# Shaping a minibinder for YxiS

The target is YxiS, a protein from Bacillales. Its binding site combines a hydrophobic patch on its helices with polar helical residues and an acidic loop.

Target sequence: MDGKEREQQIVSNYQNDEKMMILIYAQWCINHGLDPKAIYMEAYPNQESNNALEEAIELTVPKEESDVISSDMLMNVLQLFGNNDLAFIVQREIEKMEKQEPRK

Starting binder, 90 residues: SPRILAEGKRKLKGRLYGLIDPESPLGQGLLSVIDEADSLKQLLFNFMKASLDFVLNMPEYAEKAMQARDIAIEIIEEKGAEEAAEEAAN

Structure prediction before any mutation:
Amino acid sequence: MDGKEREQQIVSNYQNDEKMMILIYAQWCINHGLDPKAIYMEAYPNQESNNALEEAIELTVPKEESDVISSDMLMNVLQLFGNNDLAFIVQREIEKMEKQEPRK
Amino acid sequence: SPRILAEGKRKLKGRLYGLIDPESPLGQGLLSVIDEADSLKQLLFNFMKASLDFVLNMPEYAEKAMQARDIAIEIIEEKGAEEAAEEAAN
């Protein structure tokens, strides 16, 4: 891989990493009856809008058409891509769901 | 649109045959989820999740899984624009 190809790949990877992370996050929210925009705004309260999030919400499918996204997978994805503020809020929501739902 | 979805699947498979060994664990994992999708949205989600599974669980395939993901995003965005244009025209 030459240096030019690597630089172009790095830029493309950052853009696609954001899309991948946000889609998985948004779909996880849909699958758990949570509002992905509200949670995102709590993690990042100084943002007025996020086109990537709005696009991701439009790309979600109903829960019944989605493969299962475990909460552990989402947490790993958020941390891998450096979204620690969002991961913190998501972890809080996970703990709320576990407190309100019987353990299986 | 079934036609646009089928074209997206064919284009994605063709590009993946140029990137990954279809008999490798990565090839088997990514190619197998393409045919199961009933919409461009499902295709994108299934492929993204499968790629993430490789990144998280089989790091020796992570770079190629991410490259394959990039190809899928490009194709599916192109086909999504074609679906939107077809619906607007009809």

All structures and outcomes here are computed rather than measured, with each effect drawn from comparing predicted interfaces. Each step makes swaps in the best design so far, and they carry forward only if the binder improves.

## The contact face of binder helices 3 and 4

Problem 1. Should I prioritize L44F+E77M?

Solution. No, predicted binding falls. Binder Leu44 rests against target Leu23, and binder Glu77 forms a salt bridge with target Lys19. The variant cannot be placed reliably, so either added bulk or lost charge could be responsible.

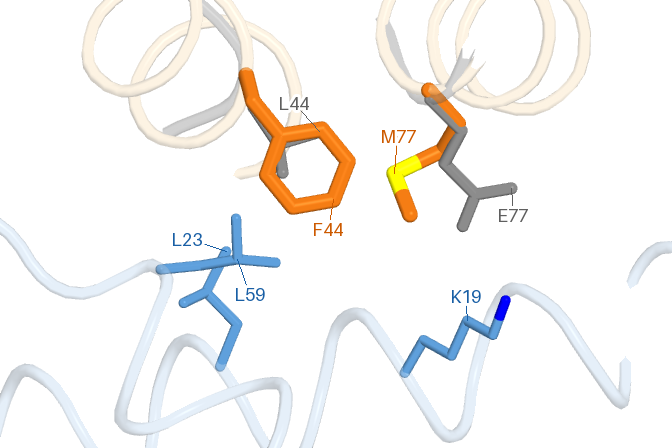
L44F+E77M, with old side chains gray, new ones orange, and target Lys19, Leu23 and Leu59 blue. Dashes in these pictures mark polar contacts in a single prediction; the description keeps to bonds found in a majority of the models.

Problem 2. What is the binding outcome of K49Q?

Solution. A predicted reduction. Binder Lys49 lies against target Asp67 and Met73, while glutamine leaves the docking uncertain. A positive charge probably suits this spot beside the acidic loop.

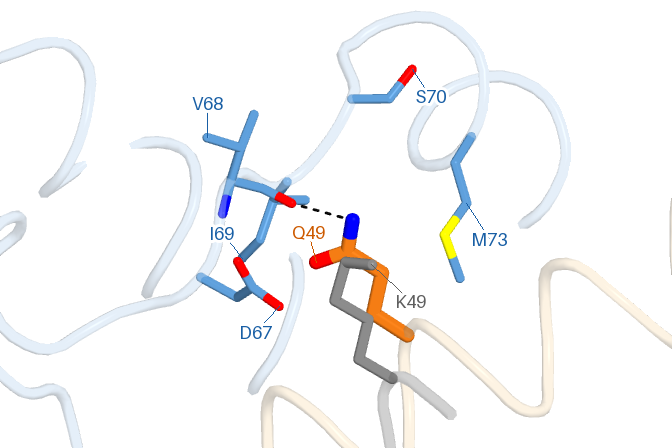
K49Q beside target Asp67, Val68 and Met73.

Problem 3. How does K49Y+L56G affect recognition of the target?

Solution. Modelled recognition suffers. The binder gives up its charge near target Asp67 and the leucine that touches target Asn76. Glycine can also loosen a helix, but no dependable structure separates these explanations.

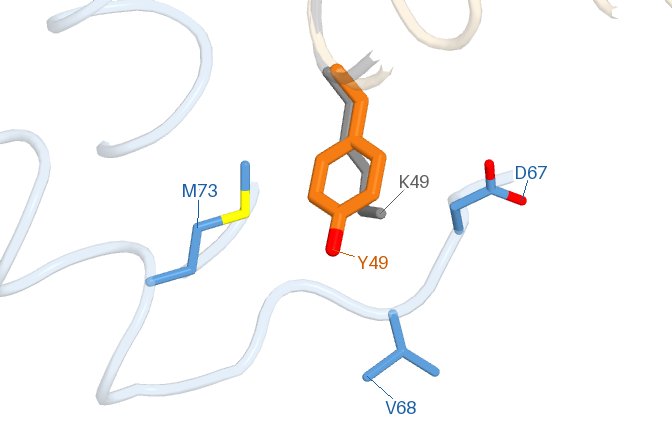
K49Y overlaid on the earlier pose, near target Asp67, Val68 and Met73.

Problem 4. Sort K41Y+Q67N: stronger binder, weaker binder, or no change?

Solution. Weaker, by prediction. Binder Lys41 hydrogen-bonds to the backbone of target Glu58 and leans on Leu59 and Val61, while binder Gln67 has no steady partner. The new contacts are unresolved, though a rigid ring may struggle to copy lysine's flexible reach.

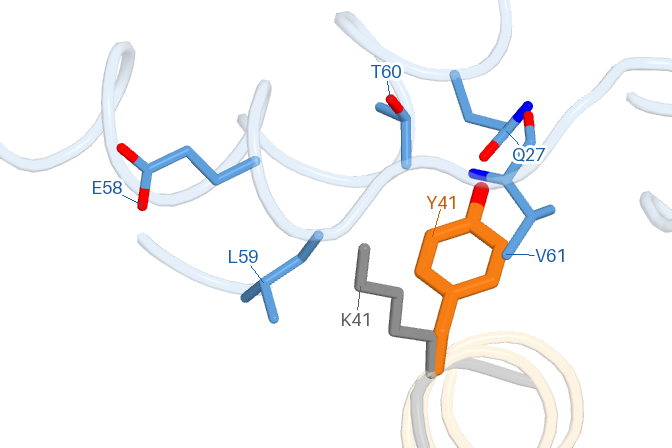
K41Y overlaid on the earlier pose, near target Glu58, Leu59 and Val61.

Problem 5. Is L56V+D70N worth prioritizing?

Solution. No, binding is expected to fall. Binder Leu56 meets target Asn76, and binder Asp70 hydrogen-bonds to target Asn16. Valine shortens one side chain and asparagine neutralizes the other, but the modelled complex is too uncertain to show which matters.

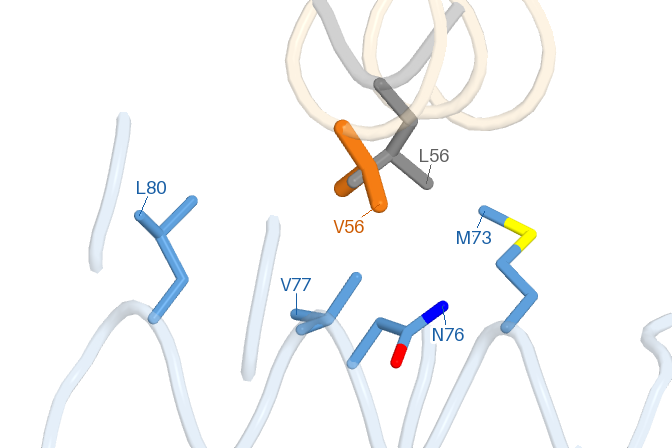
L56V beside target Met73, Asn76 and Leu80.

Problem 6. What happens to binding with M48I+K49L?

Solution. It drops in the model. Binder Met48 sits against target Met20, and binder Lys49 against target Asp67 and Met73. No clear arrangement emerges afterward; branching at 48 or lost charge at 49 could each hurt.

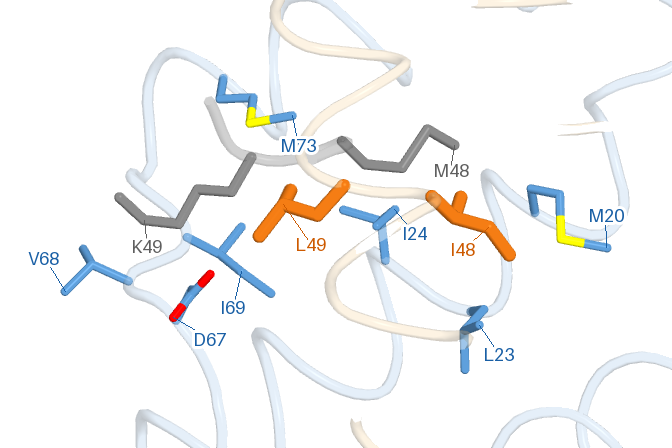
M48I+K49L near target Met20, Asp67 and Met73.

Problem 7. What does D53F do to recognition?

Solution. Predicted recognition worsens. Binder Asp53 only grazes target Met73. Phenylalanine might seem a good partner for methionine, but the variant has no trustworthy placement, and the contacts do not explain the loss.

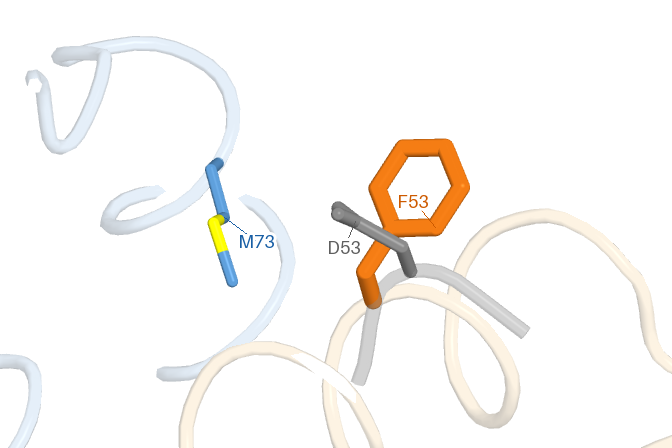
D53F beside target Met73.

Problem 8. Is the binder stronger, weaker or unchanged with N46E+L52Y?

Solution. It is predicted to be weaker. Binder Leu52 nestles among target Met20, Ile24, Met73, Val77 and Phe81, while binder Asn46 brushes target Asp67. The new geometry is uncertain, but tyrosine may crowd the hydrophobic patch, and glutamate may repel the acidic loop.

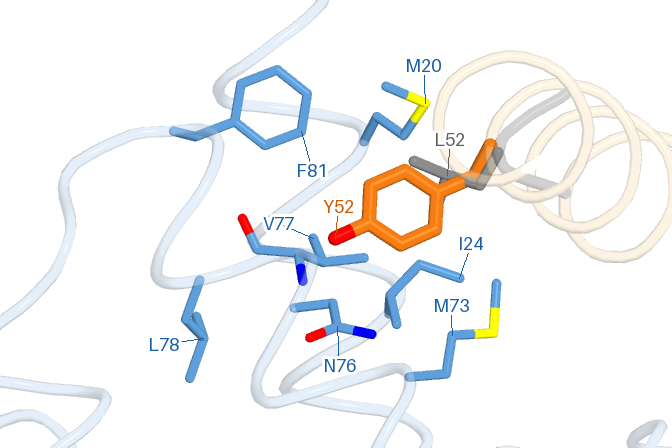
L52Y overlaid on the earlier pose, among target Met20, Ile24, Val77 and Phe81.

Problem 9. Should Q42F+K49L be high on my list to make?

Solution. No, computed binding declines, with no settled docking. Binder Gln42 only skims target Val61 and Glu65. Leucine at 49 again removes the charge near target Asp67, a plausible cause, although the phenylalanine may contribute.

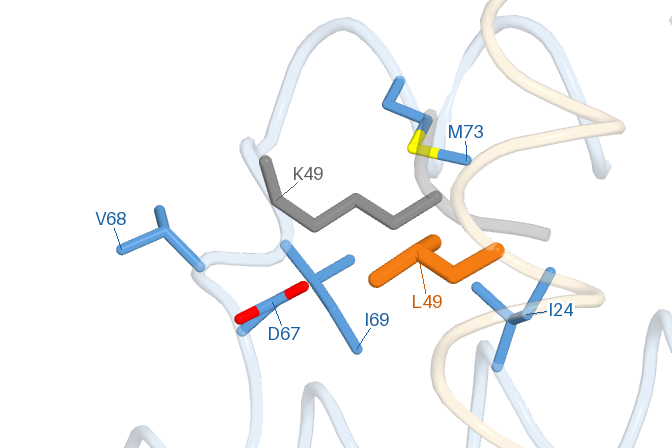
K49L near target Asp67, Val68 and Met73.

Problem 10. How does binding fare with M48V+K49F?

Solution. A reduction is predicted. Valine has less reach toward target Met20, and phenylalanine offers no charge to target Asp67. Both explanations are tentative because the variant's contacts cannot be assigned.

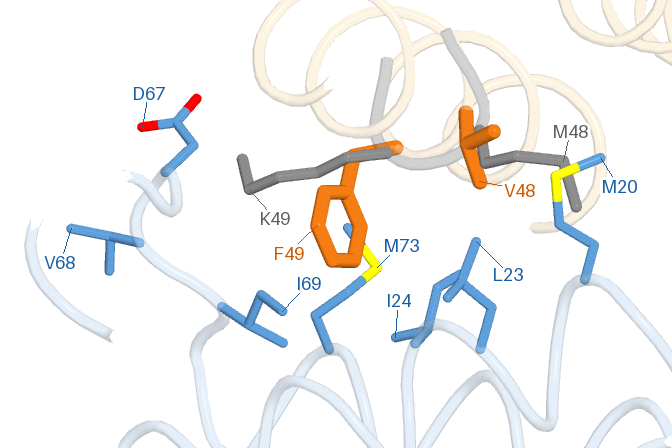
M48V+K49F near target Met20, Asp67 and Met73.

## The hydrophobic patch and its neighbouring loop

Problem 11. Can you explain the effect of L52F+E63H on recognition?

Solution. Recognition suffers in the prediction. Binder Glu63 has no lasting target contact, so suspicion falls on replacing Leu52 with a rigid ring in the hydrophobic patch. Paired swaps and an unreliable placement leave that unproven.

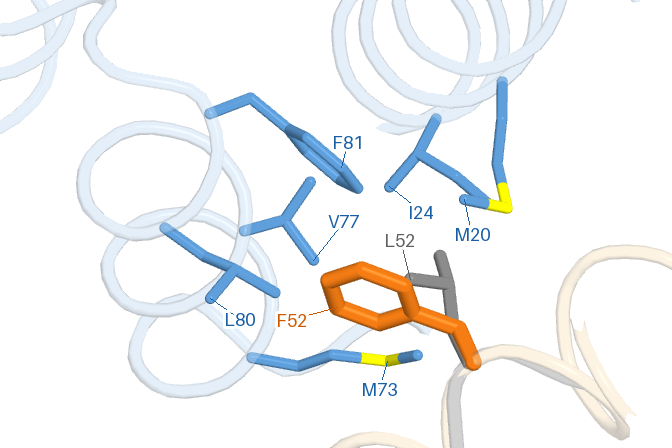
L52F overlaid on the earlier pose, among target Met20, Met73, Val77 and Phe81.

Problem 12. Which bin takes L52M: stronger, weaker or unchanged?

Solution. Much stronger in the model, making this the best design so far. Binder Met52 touches the same target residues as leucine did: Met20, Ile24, Met73, Val77 and Phe81. Its unbranched, flexible chain probably fits them with less strain. Elsewhere, binder Arg69 gains packing against target Asp17.

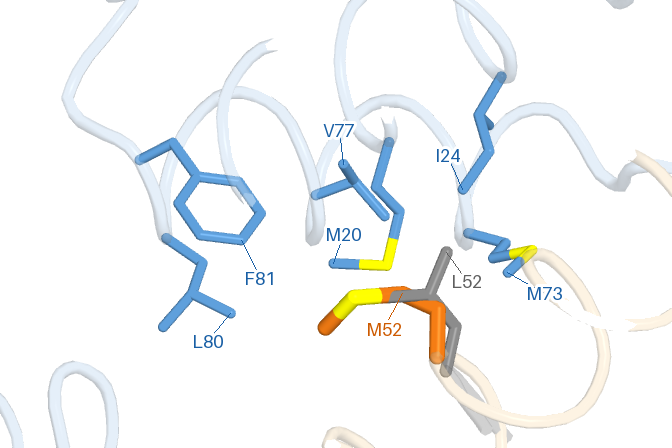
L52M among target Met20, Ile24, Met73, Val77 and Phe81.

Problem 13. Does K41M+M48L deserve priority?

Solution. No, predicted binding falls sharply. Methionine cannot supply the hydrogen bond from binder Lys41 to the backbone of target Glu58, and leucine changes the shape facing target Met20. With no credible complex, the blame cannot be divided.

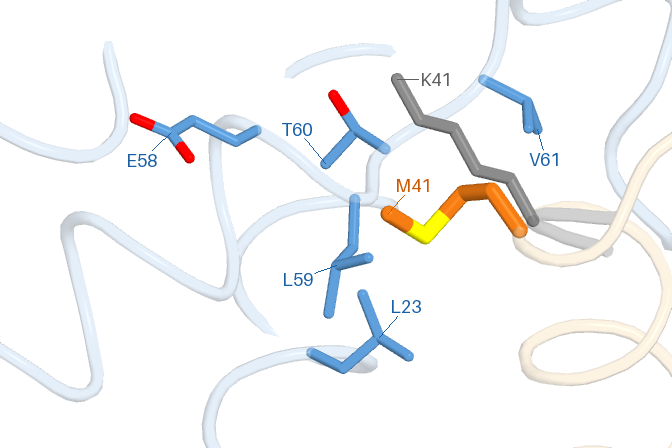
K41M overlaid on the earlier pose, near target Glu58 and Leu59.

Problem 14. What is the binding outcome of K49R+S51V?

Solution. A large predicted improvement, and both swaps are kept. Like the lysine it replaces, binder Arg49 hydrogen-bonds to the backbone of target Val68 and lies against Met73. Binder Val51 lightly touches target Met20, where serine had no steady contact, and binder Asn46 gains a hydrogen bond to the backbone of target Glu65. A better hold on the loop and extra hydrophobic surface may both help, but neither swap is tested alone.

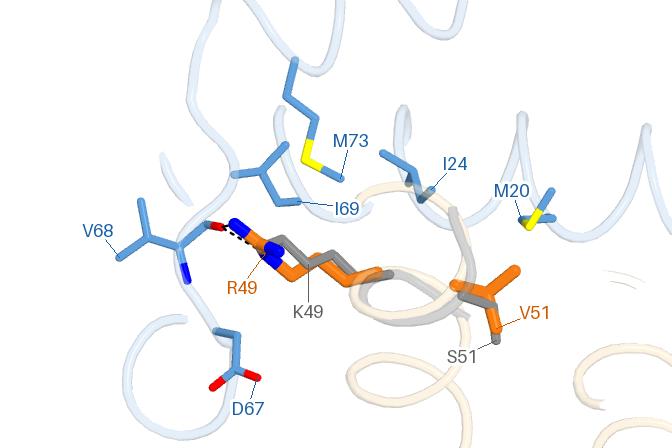
K49R+S51V near target Met20, Val68 and Met73.

Problem 15. How does recognition respond to Q42H+I73K?

Solution. It is expected to suffer badly. Binder Gln42 now hydrogen-bonds to the backbone of target Glu65, and binder Ile73 rests on target Asn16. The swaps may disturb either contact, though the variant's position is too doubtful to tell.

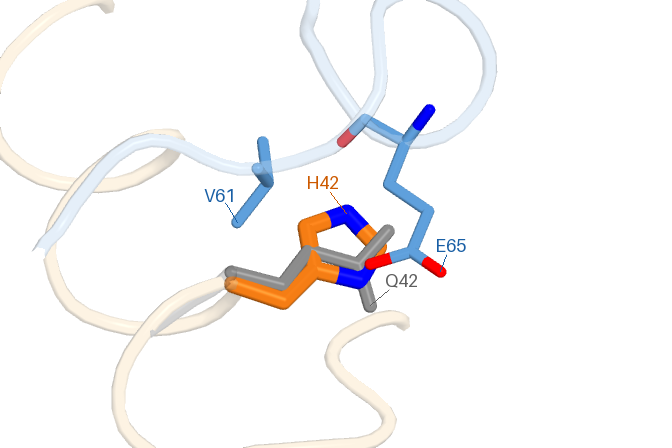
Q42H overlaid on the earlier pose, beside target Val61 and Glu65.

Problem 16. Would you class F45V+M52A as stronger, weaker or unchanged?

Solution. Stronger, by prediction, and both swaps carry forward. Binder Val45 keeps phenylalanine's contacts with target Leu23 and Gln27 but loses Ile24, Ser66 and Ile69, while binder Ala52 only grazes the hydrophobic patch. Binder Asn46, Met48 and Asp53 gain packing on target Ser66, Ile24 and Met73, respectively, although binder Met66 leaves target Met20. Smaller side chains may let helix 3 settle closer, with the credit belonging to the pair.

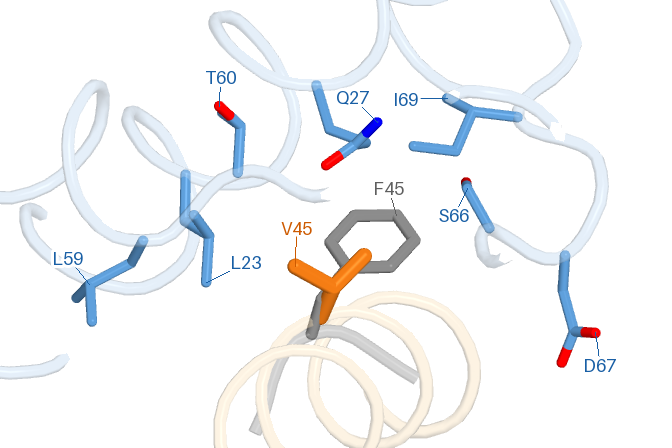
F45V near target Leu23, Gln27, Ser66 and Ile69.

## The polar rim

Problem 17. Should I favor L56I+D70T when choosing binders to make?

Solution. No, modelled binding falls. Binder Ile56 keeps leucine's contact with target Asn76 but loses Met73, while binder Thr70 preserves the hydrogen bond to target Asn16. Lost packing is a plausible cause, though the swaps are not separated.

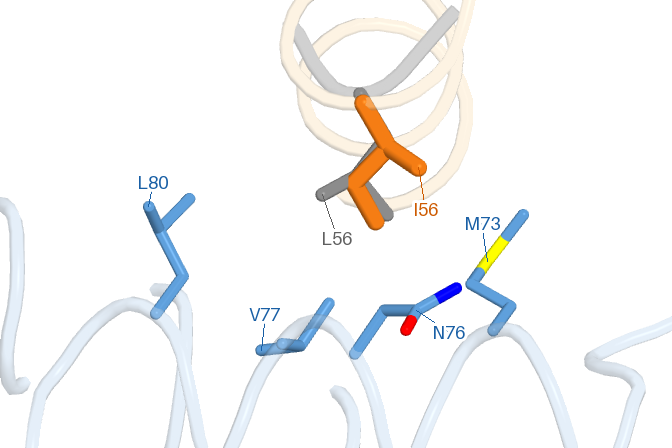
L56I beside target Met73 and Asn76.

Problem 18. What becomes of binding with Q42Y+R69E?

Solution. A large reduction is predicted. Binder Arg69 forms a salt bridge with target Asp17, whereas glutamate sets like charges together. Binder Tyr42 still touches target Glu65 but loses the backbone hydrogen bond, and binder Asp38 ends up near that same acidic residue. Repulsion and lost bonding probably add up.

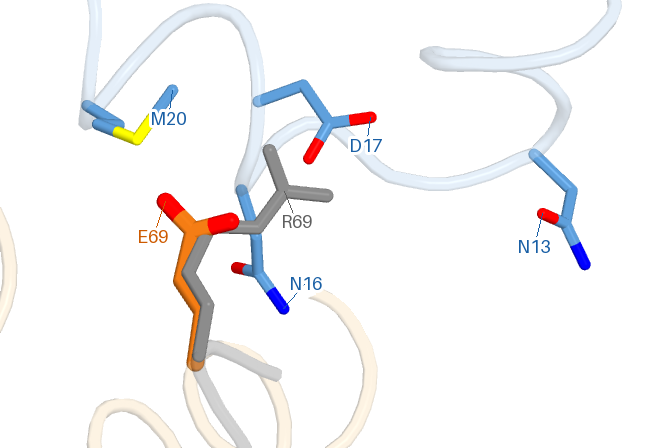
R69E near target Asn16, Asp17 and Met20.

Problem 19. How well does the binder recognize the target after L44M+N46L?

Solution. Far less well, in the model. Binder Asn46 hydrogen-bonds to the backbone of target Glu65 and Asp67, whereas leucine merely rests against Asp67. Binder Met44 keeps target Leu23 and adds Leu59, and packing shifts elsewhere. Losing the loop's hydrogen bonds likely outweighs any gains.

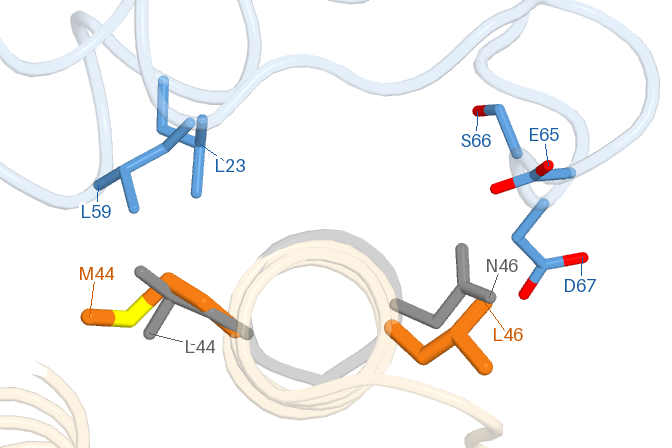
L44M+N46L near target Leu23, Leu59, Glu65 and Asp67.

## The whole interface

The best design overall carries F45V+K49R+S51V+L52A, reaching alanine by way of methionine. It is predicted to bind far better than the start, with a confidently modelled interface.

Final sequence: SPRILAEGKRKLKGRLYGLIDPESPLGQGLLSVIDEADSLKQLLVNFMRAVADFVLNMPEYAEKAMQARDIAIEIIEEKGAEEAAEEAAN

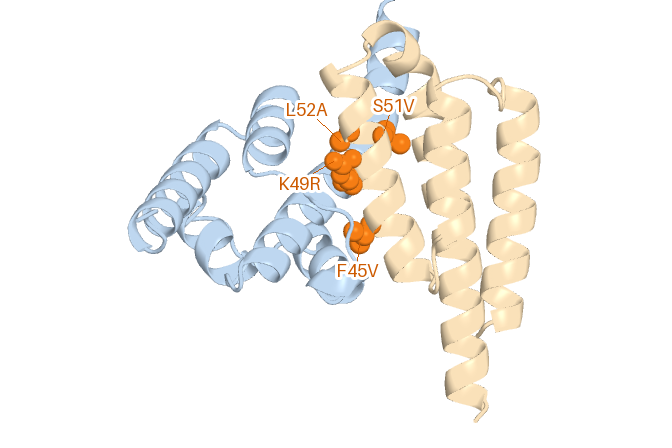
The final complex, with the target pale blue, the binder pale orange, and side chains that differ from the start as orange spheres.

At the centre of binder helix 3, the predictions favor modest hydrophobic side chains: Leu44, Val45, Met48 and Val51 against the target's Met20, Leu23 and Ile24, with Leu56 reaching target Met73 and Asn76. At binder position 52, methionine outranks leucine, and alanine paired with Val45 does better still.

Along the target's loop and adjoining Glu58, they favor side chains that hydrogen-bond to backbone: binder Lys41, Gln42, Asn46 and a positively charged residue at 49. On helix 4, binder Arg69 and Glu77 complement target Asp17 and Lys19, binder Asp70 and Ile73 meet target Asn16, and binder Met66 covers target Phe81.

The predictions argue against aromatic rings at binder positions 52 and 53, neutral residues at 49, negative charge facing target Asp17, and trading hydrogen bonds at the loop for hydrophobic bulk. The warnings at 49 and 53 have support from single swaps, while the others are inferred from pairs.